The target was coenzyme PQQ synthesis protein D (PqqD) from Bacillales: MNILGADIIMKQFIRKSDYETTHSDDELIVLNTDESTVTKLNEQGGYCWSLLGEVQTVESLSKAIQQKYGSDTINKKSNIEVFLLKLMEYGLIKNVV

The starting antibody Fv, numbered sequentially along each chain, was: VH: EVQLQQSGPELVKPGASVKMSCKASGYDFTKRMPHWVKQKPGQGLEWIGFIFAAIGYTKYNEKFKGKATLTSDKSSSTAYMELSSLTSKDSAVYYCARLTGFPYYKPYWGQGTTLTVSS VL: DVLMTQTPLSLPVSLGDQASISCRSSQSLDLFIISYSAEWYLQKPGQSPKLLIYKTSNRASGVPDRFSGSGSGTDFTLKISRVEAEDLGVYYCFQDLAFPLTFGGGTKLEIK

Predicted starting complex, target first:
């Protein structure tokens, strides 16, 4: 039993498919025609989405965000964790087993 | 129609444990797992945690680690919360809720389970 | 933790008044990967919370247009243009961008 929930930090994620995307202003629009949904990502979310073309973890995305945008946010790993769980909930990424 | 039906009120003695349930219907429970929220009488809302059973993941608010244990049963579409070592501070209404999804998926809240811890 | 601080704690009004409730986050929500996701809930006595506003400014289905939300960064506001009796209760702001998920302390809207 994992009481602390630390498993999500080690879990691996990847885009489920090469979904159609488009840009609107500073946002990336991801179309999931299988579920008839539209997901809008801000600039940092779009960057994480581009990286999710390959296997990623909370840690690998955190490092990438720190390298590109700096390390001045104190909840970045937790925010990335929520982001990945939301993308899984919406059927856009999968957990690599 | 989406519904979250919670188990009935509980009256328990200090030191005991209680396990309450939250049964989901009208949607795929495994895609949108409910969260648990505490509200003491006349007070605000505190997030307890949630379980995402499909990937073996549970996240707790640090304040509730050791107090609350979250489990689920996929076959019955039911989430469970067990509260241990009960004291009067645990007396509250406990909600399960499917929270707002991004970009927007309507939230649904259960009716609440009232727990009274009384000697 | 991202703290959500609401003011005022109690807001007495007369029916027909304009009401304004403030919520301040301890960190700018613009710096998160998912940004601008402040939510507002109304809880009436004996009821579960009901969503009013999501993504800072979008009204949930069935919410009257006298409710409006605004804000960015750390500062978020809920306004009610003309308070009606059905609007009385406790208002909570909420963030779901980072664990632990956090609510504001609540603002009780009540008749003077």
């Amino acid at each position: 039993m994992n009481i602390l929930g630390a498993d999500i930090i080690m879990k691996q994620f990847i885009r489920k498919s090469d979904y159609e995307t488009t840009h609107s202003d500073d946002e990336l629009i991801v179309l999931n025609t299988d579920e008839s949904t539209v997901t809008k990502l801000n600039e940092q979310g779009g960057y994480c989405w581009s990286l999710l073309g390959e296997v990623q973890t909370v840690e690998s995305l955190s490092k990438a965000i720190q390298q590109k945008y700096g390390s001045d946010t104190i909840n970045k790993k937790s925010n990335i964790e929520v982001f990945l769980l939301k993308l899984m909930e919406y059927g856009l990424i999968k957990n690599v087993v | 129609e989406v519904q979250l039906q919670q188990s009935g009120p509980e009256l328990v003695k200090p030191g005991a444990s209680v396990k309450m349930s939250c049964k989901a219907s009208g949607y795929d429970f495994t895609k949108r797992m409910p969260h648990w929220v505490k509200q003491k009488p006349g007070q605000g809302l505190e997030w307890i945690g949630f379980i995402f059973a499909a990937i073996g993941y549970t996240k707790y608010n640090e304040k509730f680690k050791g107090k609350a244990t979250l489990t689920s049963d996929k076959s019955s579409s039911t989430a469970y919360m067990e509260l241990s070592s009960l004291t009067s501070k645990d007396s509250a209404v406990y909600y399960c809720a499917r929270l707002t999804g991004f970009p927007y998926y309507k939230p649904y809240w259960g009716q609440g389970t009232t727990l009274t811890v009384s000697s | 933790d991202v703290l959500m601080t609401q003011t005022p704690l109690s807001l007495p009004v007369s029916l027909g008044d304009q009401a304004s409730i403030s919520c301040r986050s301890s960190q700018s929500l613009d710096l998160f990967i998912i940004s601008y996701s402040a939510e507002w809930y109304l809880q009436k006595p004996g009821q579960s919370p009901k969503l009013l506003i999501y993504k800072t400014s979008n009204r949930a289905s069935g919410v009257p247009d006298r409710f409006s939300g605004s804000g960015s960064g750390t500062d978020f506001t809920l306004k009610i243009s003309r308070v009606e009796a059905e609007d009385l209760g406790v208002y909570y702001c909420f963030q779901d961008l980072a664990f632990p998920l956090t609510f504001g302390g609540g603002t009780k809207l009540e008749i003077k």

Every structure and effect described here came from a prediction of the interface, not from measurement.

## Variant 1

For heavy F52Y + heavy G101L, the predicted association was disfavored relative to the parent, the best design so far. In CDR-H2, the tyrosine kept the phenylalanine's contacts with target L85 and M88, and neither residue at CDR-H3 position 101 engaged the target steadily. Heavy I55 lost its packing against target K11, but the cause of the decline was unclear.

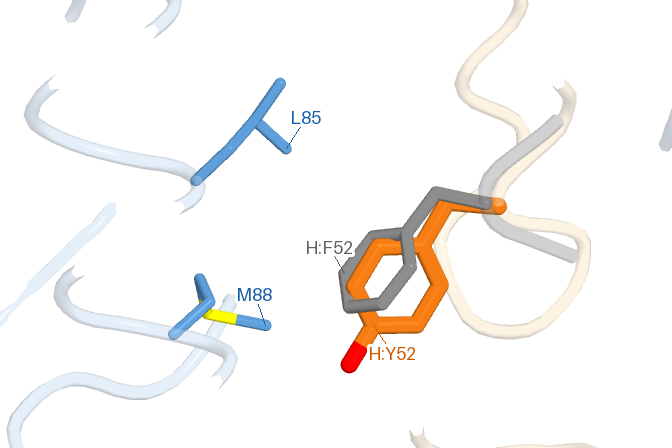
Heavy F52Y by target L85 and M88, with the old side chain gray, the new one orange and target residues blue. Throughout, dashed lines are the polar contacts of just the one model drawn; the discussion ignores those that don't recur across predictions.

## Variant 2

Heavy T58V + light L31I + light I34A gained predicted affinity and became the parent. In CDR-L1, I31 acquired a contact with target N79. Light I34 had only grazed target N42, whereas alanine lay against E27 and K40 and formed a backbone-to-backbone hydrogen bond with K40. The smaller side chain may have let the loop approach that strand, though no substitution was tested alone. Heavy position 58 stayed peripheral.

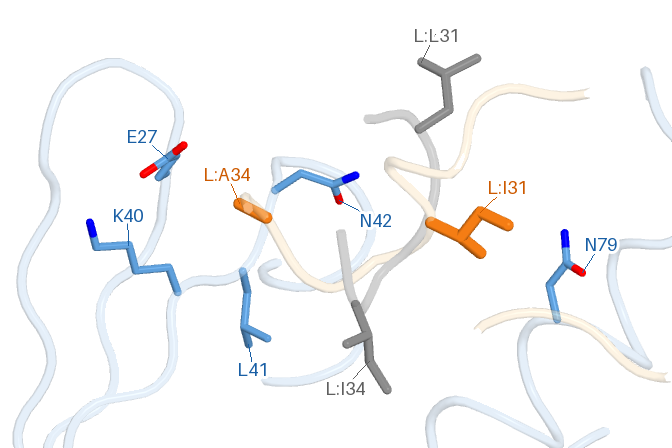
Light I34A and L31I by target E27, K40, N42 and N79, with the old binder laid onto the new pose.

## Variant 3

Predicted affinity was compromised by heavy Y105Q + light D96Q. In CDR-L3, glutamine still hydrogen-bonded to target K86 but, being neutral, could not keep the aspartate's salt bridge. That loss plausibly outweighed the new contact between heavy Q105 and target Y90.

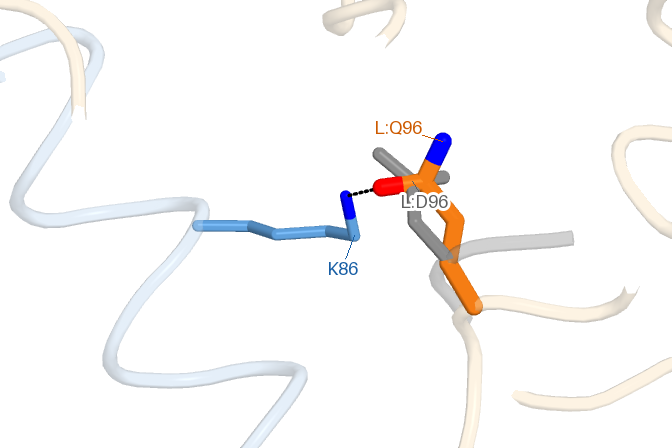
Light D96Q beside target K86.

## Variant 4

According to the prediction, heavy F50I + heavy Y105F + light F99L bound about as well as the parent, which was retained. The CDR-L3 leucine kept target V82 and reached S78, but gave up E81 and L85. Heavy F105 met target Y90, perhaps compensating, while heavy position 50 lost only a glancing contact.

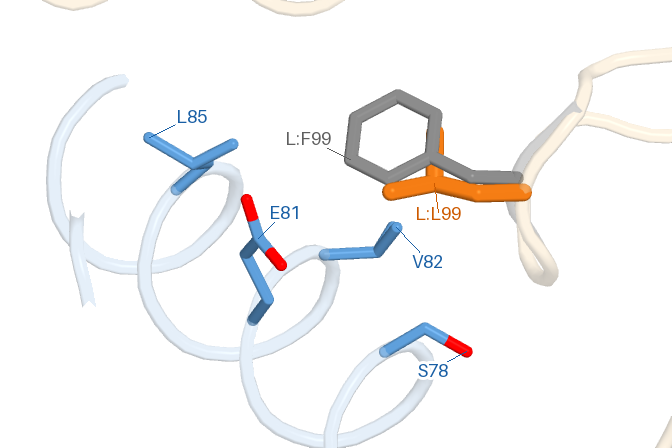
Light F99L by target S78, E81, V82 and L85.

## Variant 5

Modelled binding was impaired under heavy K59L + heavy P103Q. Leucine in CDR-H2 could not reproduce the lysine's salt bridge with target E81, and light F99 lost contact with E81 and L85. The CDR-H3 glutamine kept target Y90, reached T37 and hydrogen-bonded to T39, apparently too little to offset those losses.

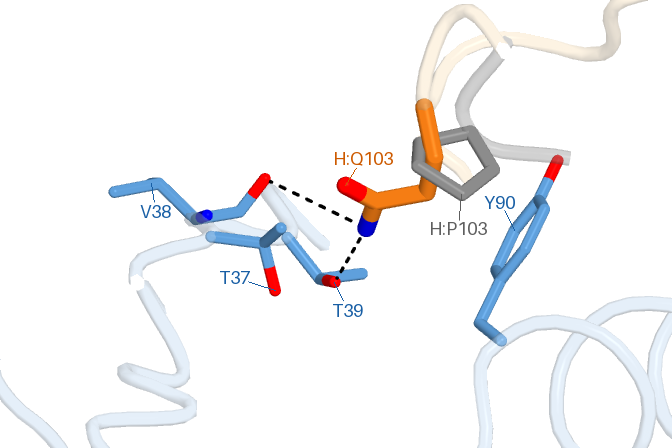
Heavy P103Q by target T37, T39 and Y90.

## Variant 6

With light Q27L + light A98I introduced, predicted affinity fell. Both positions were marginal: the first lost a faint contact with target N75, and the second, which had brushed N79 and V82, now brushed only N79. These small changes did not explain the result.

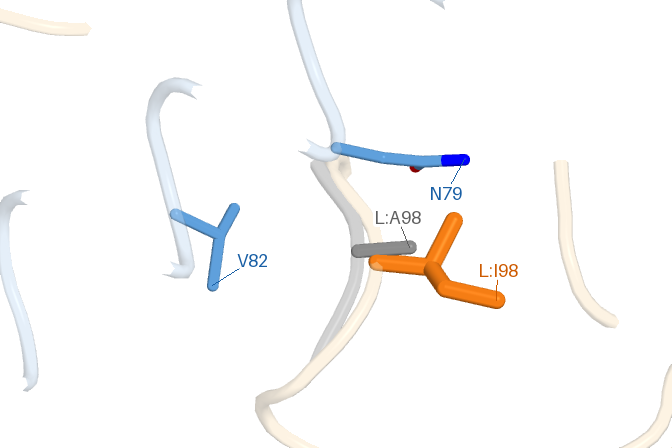
Light A98I near target N79 and V82.

## Variant 7

For heavy I55H + light A34Y + light F99W, the predicted association was strongly disfavored. No reliable pose emerged, so the new contacts were unknown. All three substitutions enlarged interface residues: heavy I55 had lain against target K11, M88 and N95, light A34 against E27 and K40, and light F99 against E81, V82 and L85. Crowding was a possible cause.

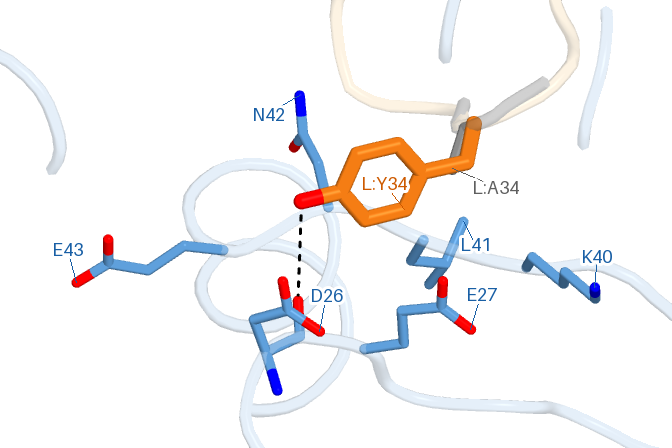
Light A34Y with target E27, K40 and neighboring residues.

## Variant 8

Heavy R32S + light I31V lost predicted affinity. The CDR-H1 serine abandoned the arginine's salt bridge with target E89, while the valine kept N79 and added I74. The pose also shifted, costing heavy F52 its contact with target L85 and heavy I55 its hold on K11. The missing charge pair may have allowed this drift.

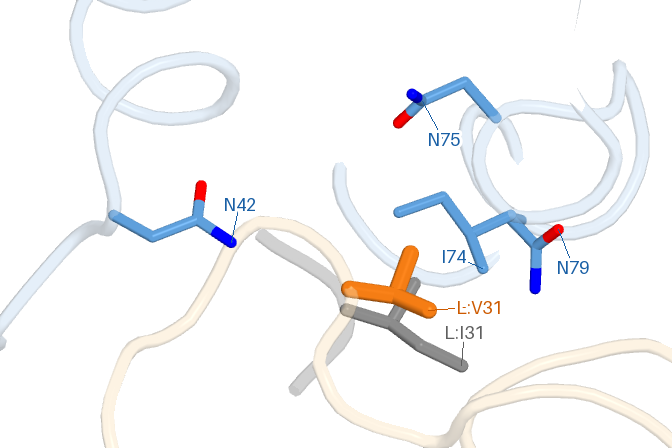
Light I31V by target I74 and N79.

## Variant 9

Predicted affinity was compromised by heavy G56P + heavy Y57L + light F32N. In the parent, the ring of light F32 nestled among target Q44, G45, C48, N79, I80 and F83. The small, polar asparagine retained only a hydrogen bond to N42. Heavy L57 lost the tyrosine's packing against target L85 and its hydrogen bond to E81. New backbone bonds from heavy P56 and V58 to target A6 seemed a poor exchange for the two rings.

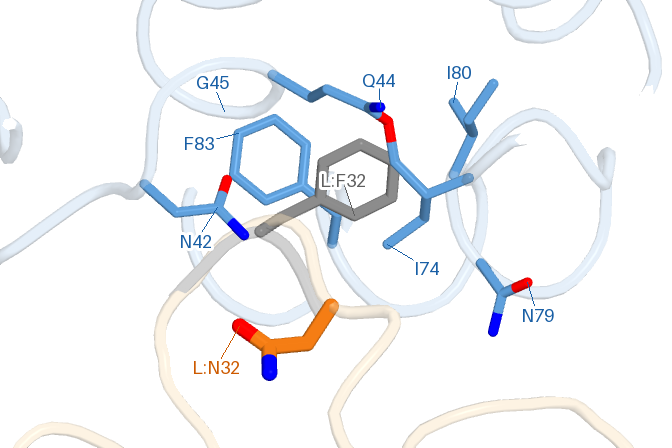
Light F32N by target N42, Q44, G45, N79, I80 and F83.

## Variant 10

According to the prediction, heavy F52Y + light S35H bound better than the parent, and it was carried forward. The CDR-L1 histidine hydrogen-bonded to target E27, which the shorter serine had only skimmed. Heavy Y52 kept target L85 but lost M88. Since F52Y had also appeared in the weaker variant 1, the histidine was the likelier contributor.

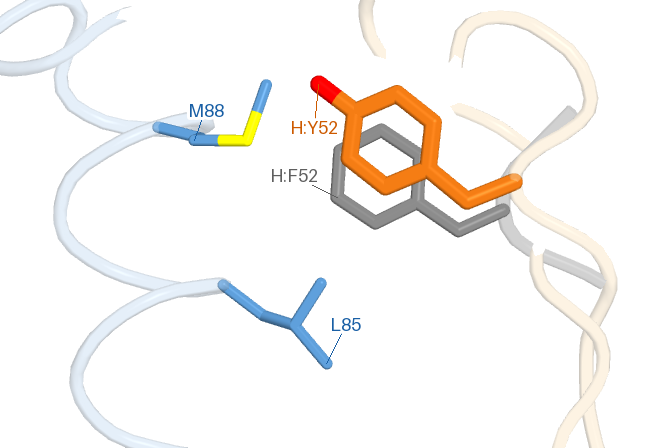
Heavy F52Y by target L85 and M88.

## Variant 11

Modelled binding was impaired under heavy G101N + light A34E. The glutamate preserved the backbone bond with target K40 but lost the packing there and brought a negative charge close to E27. Repulsion probably counted for more than the new contact between heavy N101 and target E89.

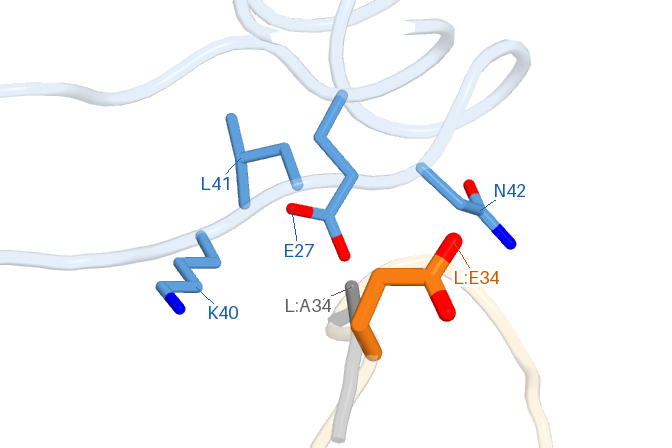
Light A34E by target E27, K40 and N42.

## Variant 12

With light D30E + light I31Y + light H35S introduced, predicted affinity fell. Each of these CDR-L1 positions gave something up: E30 kept a hydrogen bond to target N42 but not the backbone one, Y31 kept N79 but not I74, and S35 no longer bonded to E27. The result was consistent with a useful histidine, without isolating it.

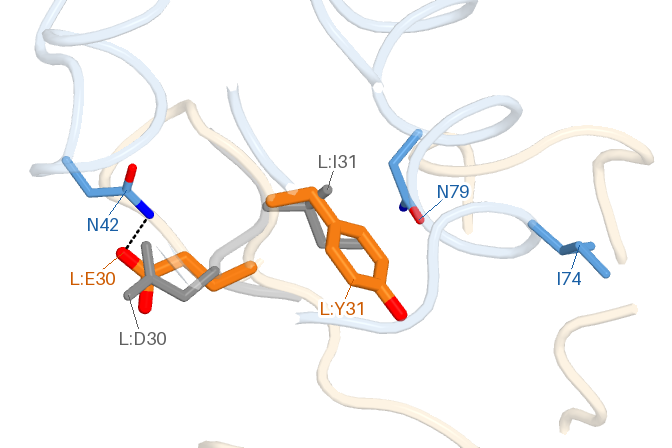
Light I31Y and D30E by target N42, I74 and N79.

## Variant 13

For heavy G101L + light I33F, the predicted association was favored, and this became the parent. The CDR-L1 phenylalanine kept the isoleucine's contacts with target F83, K86 and Y90 and extended to T39 and L41, spanning helix and strand. Heavy L101 merely grazed target Y90 and had also featured in variant 1, so fuller packing by the ring was the likelier explanation.

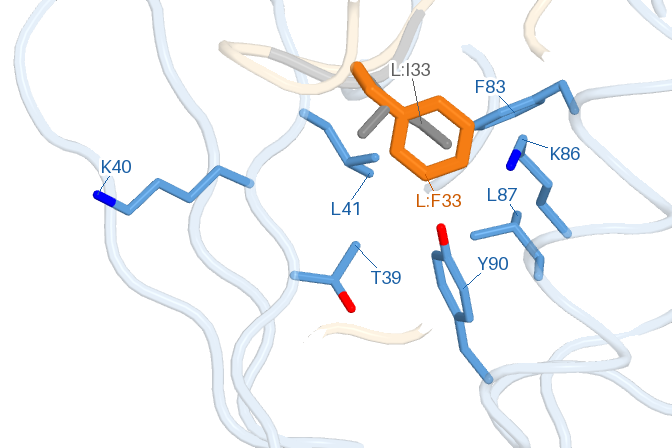
Light I33F among target T39, L41, F83, K86 and Y90.

## Variant 14

Heavy R32F + heavy Y104Q roughly kept the parent's predicted affinity and was not adopted. By now heavy R32 made only a faint contact with target E89, so there was little for phenylalanine to forfeit. Heavy Q104 reached target T37, and heavy K31 formed a salt bridge with E35. Losses elsewhere, including heavy I55 against target M88, may have balanced these gains.

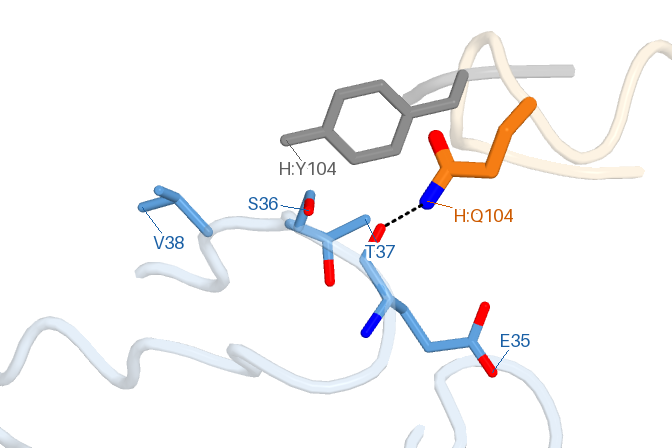
Heavy Y104Q by target E35 and T37.

## Variant 15

Predicted affinity was essentially unaltered by heavy A54E + light F99Y, and the parent stayed. The CDR-H2 glutamate only brushed target M88. The tyrosine kept target E81 and V82 but lost L85, suggesting, as leucine had, some latitude at light position 99.

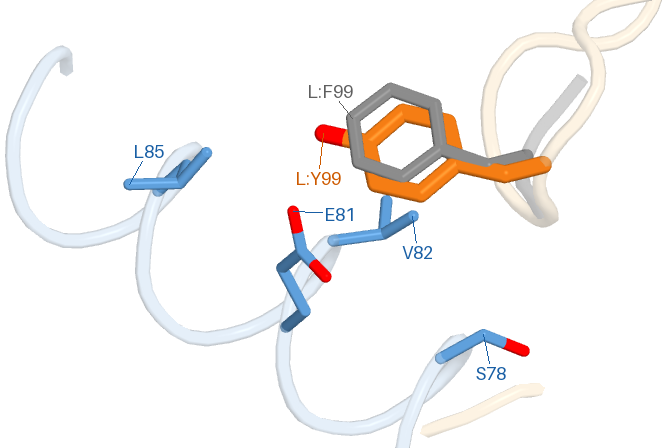
Light F99Y by target E81, V82 and L85.

## Variant 16

According to the prediction, heavy Y57F + light A98H bound worse than the parent. Phenylalanine still rested against target I8 and L85 but, lacking the hydroxyl, lost the hydrogen bond and packing with E81. Light H98 gained a hydrogen bond to target N79. The hydroxyl probably mattered, although variant 6 had also declined with a larger residue at light position 98.

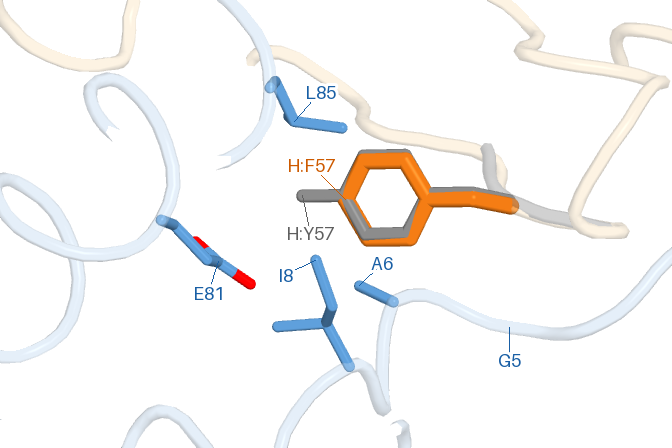
Heavy Y57F by target I8, E81 and L85.

## Variant 17

Modelled binding was preserved under heavy L99I + light L101Y, which was not adopted. Heavy position 99 had no steady contact either way. The CDR-L3 tyrosine reached target V82, which leucine had not, while heavy K59 lost its salt bridge with E81. The two changes may have cancelled.

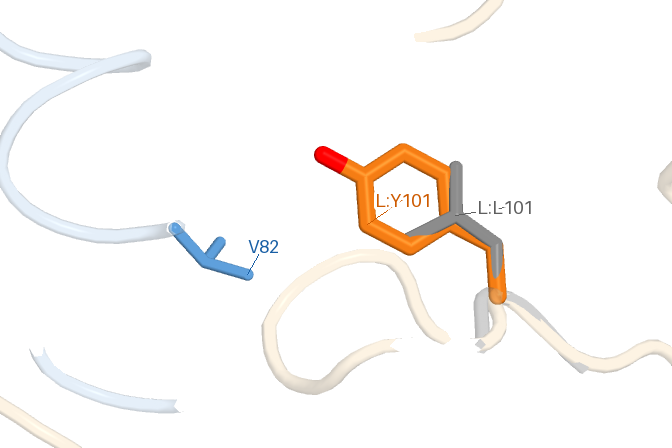
Light L101Y beside target V82.

## What the predictions favored

The best design was variant 13, predicted to bind far better than the start. It carried heavy F52Y + T58V + G101L and light L31I + I33F + I34A + S35H.

Its sequence was: VH: EVQLQQSGPELVKPGASVKMSCKASGYDFTKRMPHWVKQKPGQGLEWIGFIYAAIGYVKYNEKFKGKATLTSDKSSSTAYMELSSLTSKDSAVYYCARLTLFPYYKPYWGQGTTLTVSS VL: DVLMTQTPLSLPVSLGDQASISCRSSQSLDIFFAHYSAEWYLQKPGQSPKLLIYKTSNRASGVPDRFSGSGSGTDFTLKISRVEAEDLGVYYCFQDLAFPLTFGGGTKLEIK

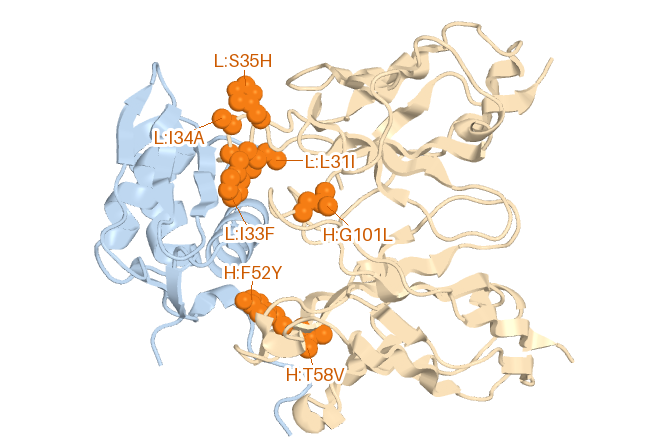
The final complex, with the target pale blue, the binder pale orange and side chains differing from the start as orange spheres.

The predictions favored a closely fitted CDR-L1, with aromatic rings at light 32 and 33 on the hydrophobic surface around target F83. Beside them, they favored a small, neutral residue at light 34, whose backbone paired with target K40, along with aspartate at light 30 near N42 and isoleucine at light 31 against I74 and N79. Histidine at light 35 accompanied a gain, though its bond to target E27 was not among the final design's main contacts.

Along the target helix bearing E81 to Y90, they favored complementary polar groups: light D96 for K86, and heavy K59 and the hydroxyl of heavy Y57 for E81. Heavy T100 hydrogen-bonded to target E89. Rings at heavy 52, heavy 102 and light 99 covered the helix's nonpolar surface, with leucine or tyrosine tolerated at the last, while heavy I55 held target K11, M88 and N95.

The predictions argued against bulk or negative charge at light 34, larger residues at light 98, a small polar residue at light 32, and stripping target K86 or E81 of their partners. Because substitutions were always tried in combination, each of these preferences remained an inference.